Interviewer: What is the starting design, and how does it sit?

Designer: It is an 81-residue minibinder against a CBS-domain-containing membrane protein from Polynucleobacter sphagniphilus. Two of its helices lie across a largely hydrophobic, helical surface. All structures and binding effects here are computed, not measured in a laboratory.

Interviewer: The target sequence is: MLVLAGVAYNRATGKTYPHQVPITTKLSAGDDGNSKEINEVLARYKEFIDINPGDLANIIRDVEFHAYQRKLRSILCSTIMSSPATYVELATPLEEAWIKLRKNHIKSLPVVDKNHQVVGIVTLEDFLKYAAVNFDKTFGQRLIGLMRHSFSRASVKPSDTHPNAVQQIMQKNIQVISANCNALDLVAIFEGAGHHHLPVTNKHHELVGVITQADFVRAIHGSIK

The starting binder, our first parent, is: SEETLRTFERVVRRFRQYYAQLEALAAQAMTDDVRALLRELREQAELFLDMHLLAMEGVDDPSGRGRRIADGFREIIRKLQ

Computed backbone of the complex, before any changes:
């Protein structure tokens, strides 16, 4: 920690804390291509440090890297996640799931089985795709059937096309993460071209929460909420 | 894109047609089971319109054509309520 004190010069306020450097402080470039902060450290400690600016810059970057990883390891998924999770079951009708998604102002719903284990996720995009492809087949057919009853005197039969359920449109084989994992484990998941909503499970694979990309970013910026 | 906007315009037109058909059915004498099914169809129509409205609001359209399409969806939703 004391090794980082030279970078603790807060760039926004100009104040210094003699023993601490914010891990998120960016090094500025000097005219010789070395960090201005590195040259300031060398100037301060030149009597005691026999090391060139390039090597010192590498040491400081390595220290900052390891401190950053340590910070990420200290932030558990259980503290990042939104809980309790809003979820649906495999057989939940699409209409009910849509209402639940809209009412809670969320963009995804984890899908669980009878044992509360995560089996998939349904997102806003999945609903929009369903609506775009299937509108005439689901609504139009029911309307035509009702019109036929009105004109033909045939008894109205319940539609034999049962309401579509979440399992019919949900994404399967999704990435999940354990509540016991940490923010460092999340880095690769959110850096990839992957899912931006991540169900969190306990040791029994039961749903306990959801981590969004926003939750992850907020946790990294040192705002632990 | 213009093809995306055209698709949404087609959907608005079809919903207007379906709403007119729902209103015509509502004006007829009906049994309890027909009334229940009509109510279900109105709820389903509102639901599908809400899905399409949200999708349309997500489209980046500087020309104002997207606003007119979204207003079309809102009009039909209002009538169903």
């Amino acid at each position: 920690m004391l090794v980082l004190a030279g970078v603790a010069y807060n760039r926004a306020t100009g104040k210094t804390y003699p023993h601490q450097v914010p891990i998120t402080t960016k090094l500025s470039a000097g005219d010789d291509g070395n960090s201005k902060e590195i040259n300031e450290v060398l100037a301060r400690y030149k009597e005691f440090i026999d090391i060139n600016p390039g090597d010192l810059a590498n040491i400081i970057r390595d220290v900052e890297f390891h401190a950053y990883q340590r910070k990420l390891r200290s932030i558990l998924c259980s503290t990042i996640m939104s809980s309790p999770a809003t979820y649906v079951e495999l057989a939940t009708p699409l209409e009910e799931a849509w209402i639940k998604l809209r009412k809670n102002h969320i963009k995804s719903l984890p899908v669980v089985d009878k044992n509360h284990q995560v089996v998939g996720i349904v997102t806003l995009e999945d609903f929009l795709k369903y609506a775009a492809v299937n509108f005439d087949k689901t609504f139009g057919q029911r309307l035509i059937g009702l019109m036929r009853h009105s004109f033909s005197r045939a008894s109205v039969k319940p539609s034999d096309t049962h309401p579509n359920a979440v399992q019919q449109i949900m994404q399967k084989n999704i990435q999940v993460i354990s509540a016991n994992c940490n923010a460092l484990d999340l880095v690769a998941i959110f850096e990839g071209a992957g899912h931006h909503h991540l169900p969190v499970t306990n040791k029994h694979h039961e749903l306990v929460g959801v981590i969004t990309q926003a939750d992850f970013v907020r946790a990294i910026h040192g705002s632990i909420k | 894109s213009e093809e995306t906007l055209r698709t949404f315009e087609r959907v608005v037109r079809r919903f207007r047609q379906y709403y007119a058909q729902l209103e015509a059915l509502a004006a007829q004498a009906m049994t309890d089971d027909v009334r229940a099914l009509l109510r279900e169809l109105r709820e389903q129509a509102e639901l599908f319109l809400d899905m399409h409205l949200l999708a349309m609001e997500g489209v980046d359209d500087p020309s104002g054509r997207g606003r007119r399409i979204a207003d079309g969806f809102r009009e039909i939703i209002r009538k169903l309520q």

What does L22P+V34T+A45K do?

Designer: Binder residues L22, V34 and A45 touch target residues L143, V156 and F139, respectively; throughout, numbers above 81 belong to the target. Computed binding goes down, and no reliable pose emerges. Proline may disrupt the first helix, while lysine brings charge to a hydrophobic contact.

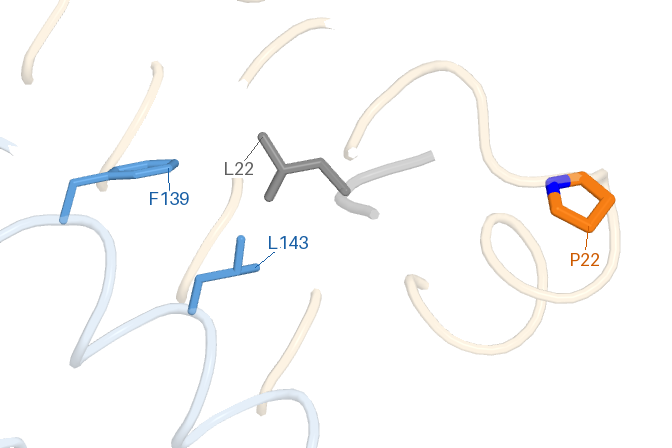
L22P overlaid on the parent's pose near F139 and L143, with the old side chain gray, the new one orange and target residues blue. Here and below, any dashes link polar atoms that lie close in one sampled model; the discussion ignores those that don't recur across predictions.

Interviewer: And Q21E+L47F?

Designer: Q21 rests against L143 and M147, and L47 against E95 and W98. This is expected to be a weaker binder. Its placement is uncertain, so contacts cannot explain why.

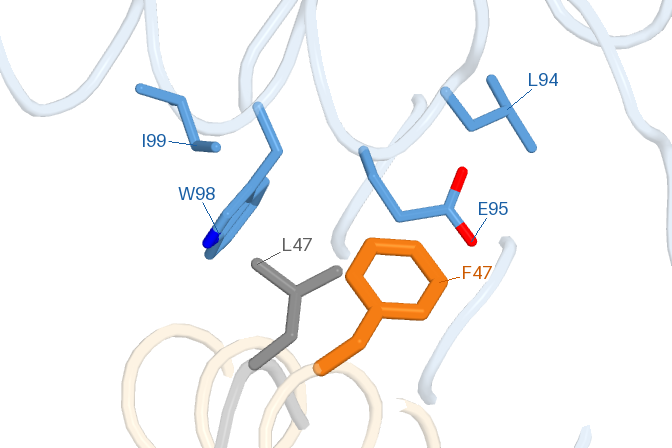
L47F beside L94, E95, W98 and I99.

Interviewer: What about D33V+V34F+M51S?

Designer: D33 grazes V156, V34 packs against it, and M51 sits among W98, F127 and A131. Computed binding goes down, without a dependable pose. Small, polar serine may leave that hydrophobic pocket unfilled.

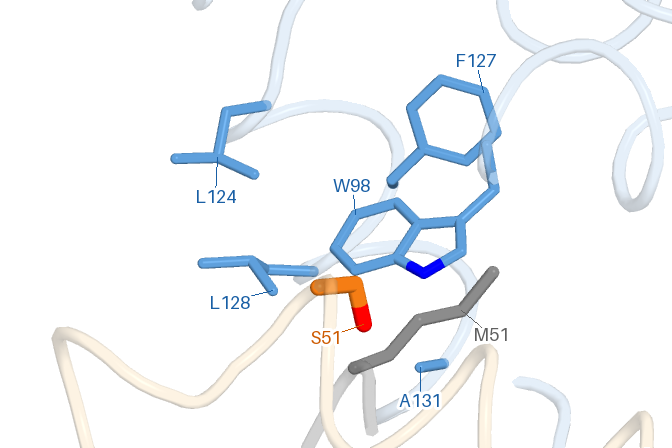
M51S overlaid on the parent's pose near W98, F127 and A131.

Interviewer: How does R14A+F15K+D50F fare?

Designer: R14 and F15 touch F135, and salt bridges join R14 to D136 and D50 to R102. D50 also hydrogen-bonds to W98. We expect a weaker binder. The pose is unresolved, plausibly because both bridges and an aromatic contact are removed together.

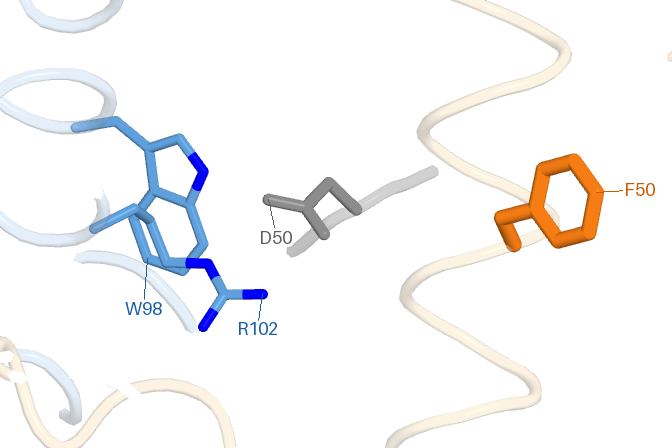
D50F overlaid on the parent's pose near W98 and R102.

Interviewer: What happens with T4V+Q21D+L47F?

Designer: T4 has no steady contact, Q21 meets L143 and M147, and L47 meets E95 and W98. Computed binding goes up, and this becomes the parent. V4 stays free and D21 keeps the same neighbors, while F47 adds L94, F127 and Y130. Binder F48 also gains N134, and H52 gains F135. The ring may fill its site better, but L47F lost alongside Q21E, so it cannot take sole credit.

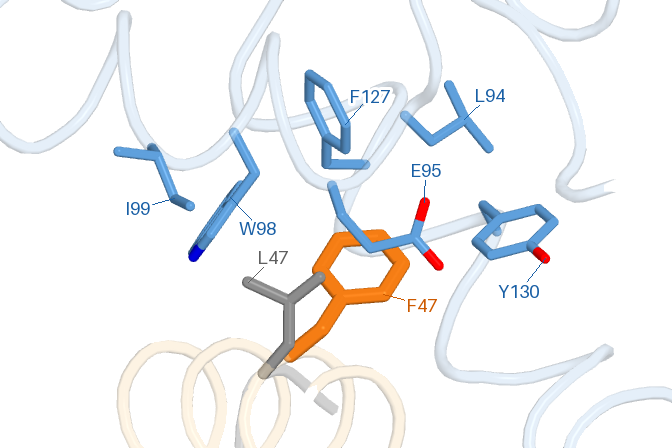
L47F among L94, E95, W98, F127 and Y130.

Interviewer: From there, Y18W+L22Y+L41I?

Designer: Y18 lies across F135, F139, G140 and L143 and hydrogen-bonds to D136. L22 touches L143, and L41 touches F139, R142 and L143. Computed binding goes down sharply, with no credible pose. Two enlarged side chains may crowd this patch.

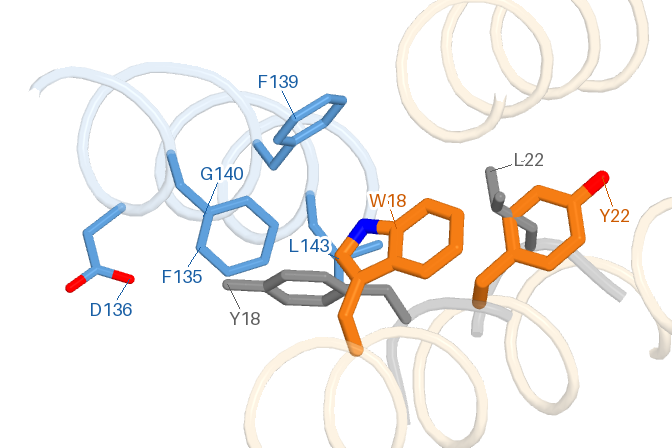
Y18W and L22Y near F135, F139 and L143.

Interviewer: And V34L+L37M+L54Q?

Designer: V34 brushes S150, L37 contacts L146, and L54 lies on W98, R102 and L124. The variant is expected to be a weaker binder. L34 reaches L146 and H149, M37 adds V156 and P158, and Q54 hydrogen-bonds to R102. However, F48 loses N134 and F139, and H52 loses F135. Gains at the edges may not repay looser central packing.

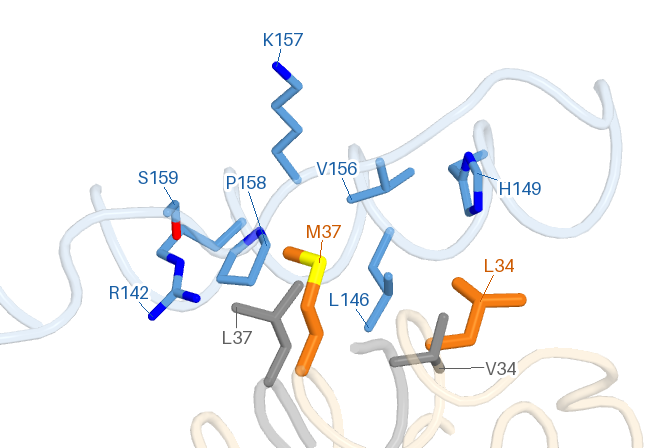
L37M and V34L near L146, H149, V156 and P158.

Interviewer: What comes of A36E+A55Y?

Designer: A36 makes no lasting contact, and A55 touches L128. Computed binding goes down steeply. There is no trustworthy pose to show which mutation is responsible.

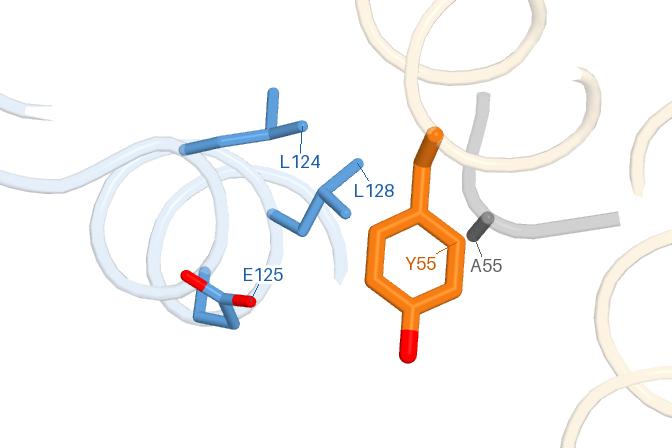
A55Y beside L124, E125 and L128.

Interviewer: How about F15M+Q17R?

Designer: F15 packs against F135, while Q17 has no regular partner. The prediction is a much weaker binder, with no settled placement. Flexible methionine may be a poor substitute for ring-to-ring packing.

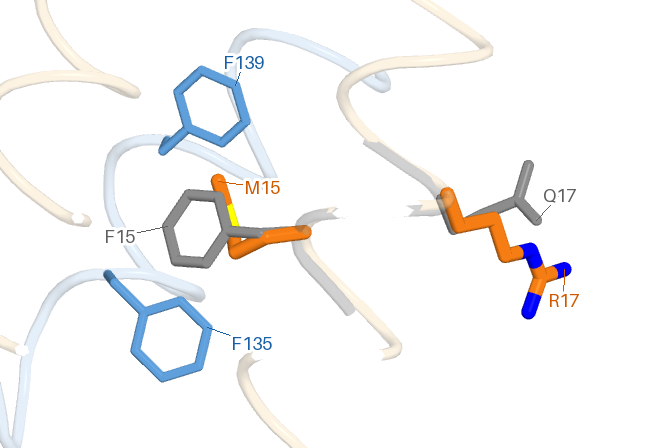
F15M and Q17R overlaid on the parent's pose near F135 and F139.

Interviewer: And V34L+Q44D+F48Y?

Designer: V34 skims S150, and Q44 touches F139 and hydrogen-bonds to R142. F48 nestles among Y130, A131, N134, F135 and F139. Computed binding goes far down, and the pose is uncertain. Aspartate may be too short for glutamine's role, or tyrosine's hydroxyl may be awkward to bury.

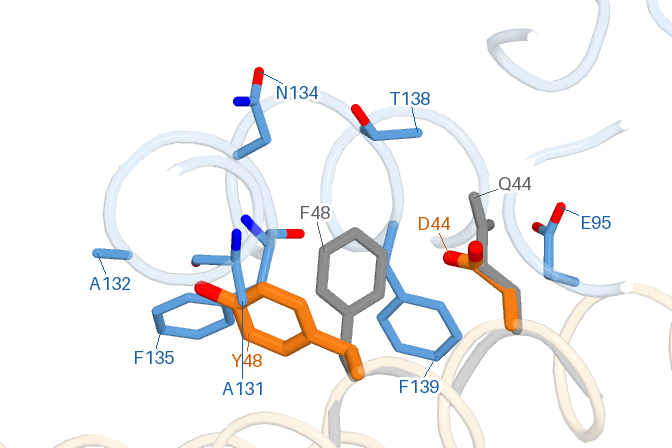
F48Y and Q44D overlaid on the parent's pose near A131, F135 and F139.

Interviewer: What does the step to Q28L+A36E do?

Designer: Q28 only just reaches F151, and A36 has no steady partner. This should be a much weaker binder, by the prediction, and it has no reliable pose. A36E now appears in two large losses, which makes it suspect, though contacts offer no explanation.

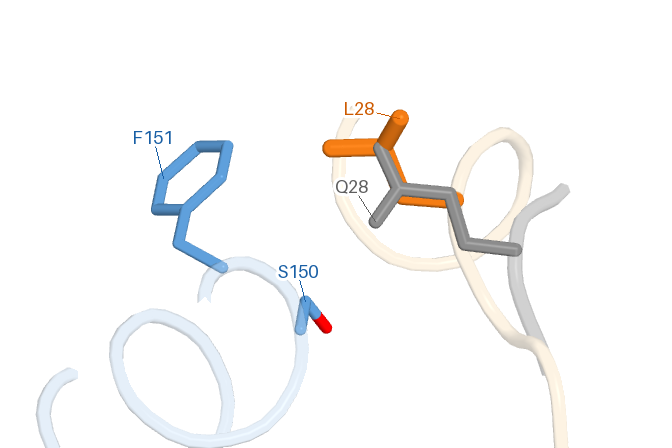
Q28L beside S150 and F151.

Interviewer: What about D21N+R35K+F47Y?

Designer: D21 meets L143 and M147, R35 is free, and F47 contacts L94, E95, W98, F127 and Y130. Although the mutations are conservative, computed binding goes down heavily. No pose is dependable; one possibility is that the added hydroxyl fits poorly among those mostly hydrophobic neighbors.

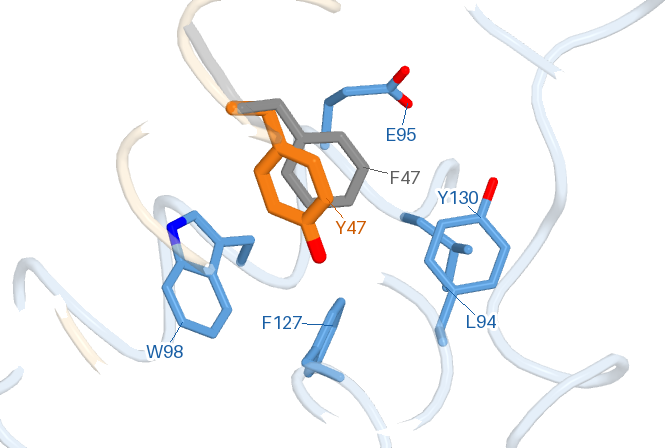
F47Y overlaid on the parent's pose near L94, W98, F127 and Y130.

Interviewer: And A29G+A55Y?

Designer: A29 sits in a binder loop without steady target contact, and A55 rests on L128. This is expected to be a much stronger binder, and it becomes the parent. The pose shifts: Y55 packs against L124 and makes a backbone hydrogen bond with K107, while G29 stays free. V4 now reaches E125, and T7 and F8 reach L128. V11 and R14 release F135, and L41 releases R142. The new seating probably drives the gain, but A55Y lost with A36E, so its companion mutation matters.

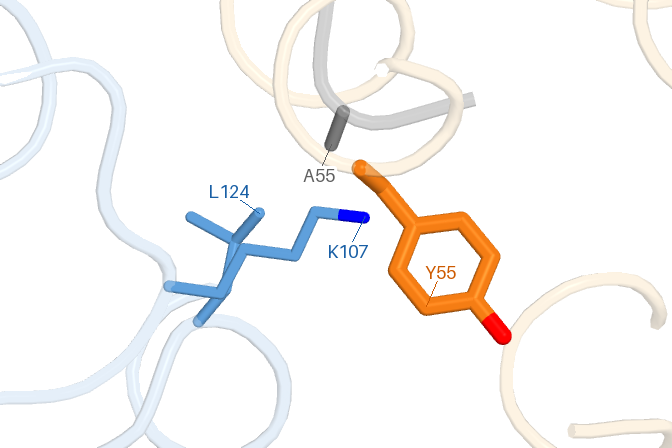
A55Y near K107 and L124, with the old binder overlaid on the new pose.

Interviewer: On that parent, what does R10Q+Y18F+L41F do?

Designer: R10 grazes D136, Y18 hydrogen-bonds to it while covering the F135 to L143 patch, and L41 touches F135 and F139. Computed binding is about unchanged, so the parent stays. Q10 loses contact, F18 keeps the packing without the hydrogen bond, and F41 keeps both partners. The ring at 18 seems more important than its hydroxyl.

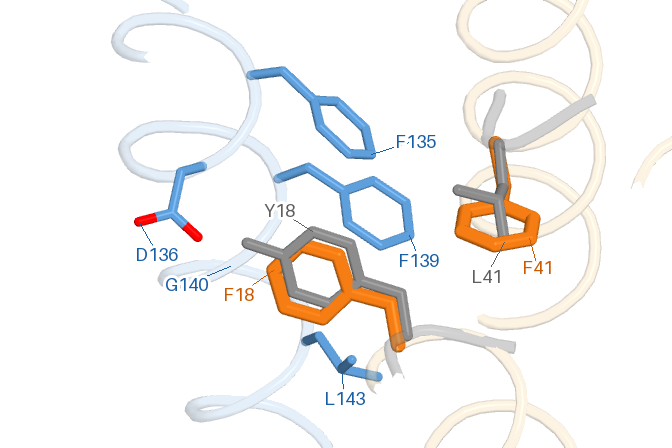
Y18F and L41F near F135, D136, F139 and L143.

Interviewer: And L37V+D50E+E57D?

Designer: L37 contacts F139, R142, L143 and L146, and D50 touches W98. E57 hydrogen-bonds to H105 and has a backbone hydrogen bond with K107. Computed binding holds roughly level, and the parent is retained. V37 keeps only F139 and L146, and D57 only the K107 bond, while E50 forms a salt bridge with R102. Gains and losses may cancel.

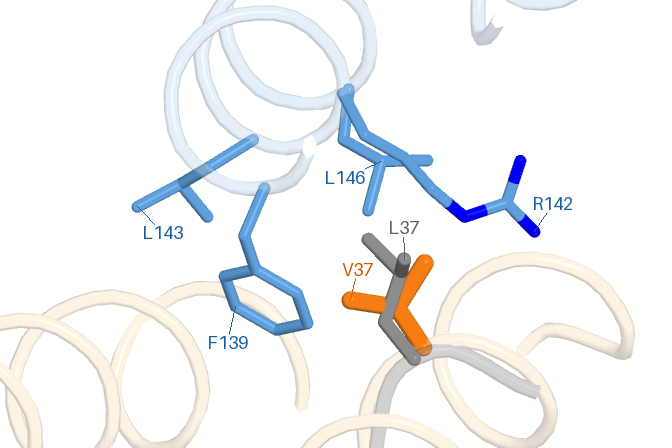
L37V near F139, R142, L143 and L146.

Interviewer: How does V4D+F8L+L54K fare?

Designer: V4 touches E125, F8 touches L128, and L54 sits among W98, L101, H105 and L124. A much weaker binder is expected. D4 puts negative charge beside E125, L8 keeps L128, and K54 loses W98 and L101. Binder T7, F47 and M51 each shed a contact too. Repulsion and poorer hydrophobic packing are likely causes.

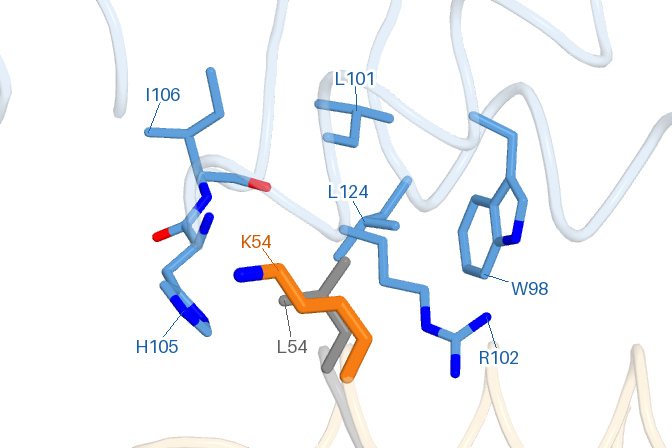
L54K near W98, L101, H105 and L124.

Interviewer: And F15R+E57R?

Designer: F15 lies against F135, and E57 bonds with H105 and K107. Computed binding goes down a long way, leaving no convincing pose. Arginine removes the ring at 15 and, at 57, may be repelled by K107.

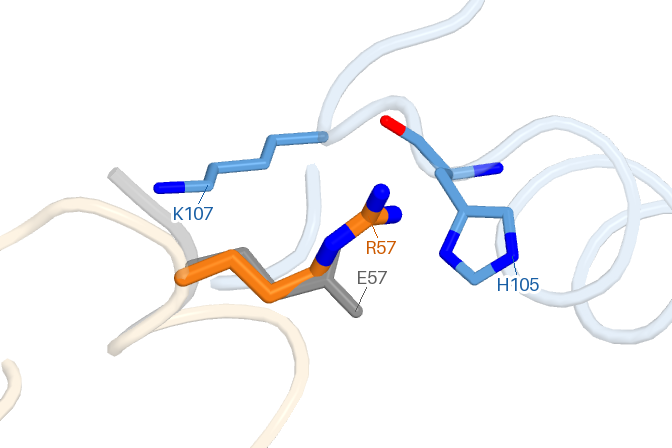
E57R overlaid on the parent's pose near H105 and K107.

Interviewer: Which design comes out best?

Designer: The one carrying T4V+Q21D+A29G+L47F+A55Y. It has a confidently predicted interface and is expected to be a much stronger binder than the start.

Its sequence is: SEEVLRTFERVVRRFRQYYADLEALAAQGMTDDVRALLRELREQAEFFLDMHLLYMEGVDDPSGRGRRIADGFREIIRKLQ

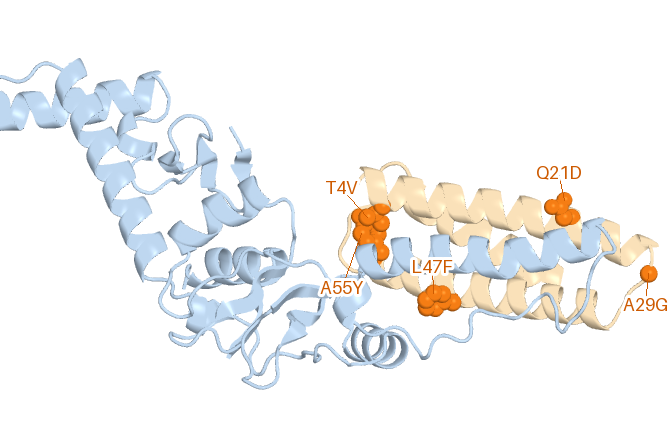
The final complex, with the target pale blue, the binder pale orange and side chains that differ from the start as orange spheres.

Interviewer: What does this target want from a binder?

Designer: The predictions favor broad hydrophobic coverage, though every step combines mutations, so single-position preferences are inferences. Binder F47, F48, M51 and L54 cover the region around target W98, L124, L128 and A131, with F8 joining at L128. Rings at 15 and 18 meet F135, and leucines at 22, 25, 37 and 41 cover F139, L143 and L146. Position 18 appears to accept tyrosine or phenylalanine, and 41 leucine or phenylalanine.

At the rim, the favored design pairs R14 with D136, E40 with R142, D33 with R153 and E57 with H105. Tyrosine at 55, together with glycine at 29, comes with a seating that reaches K107.

The predictions argue against proline in the first helix, losing the ring at 15, and polar replacements at 47, 48, 51 or 54. They also disfavor glutamate at 36, and like charges facing target E125 or K107.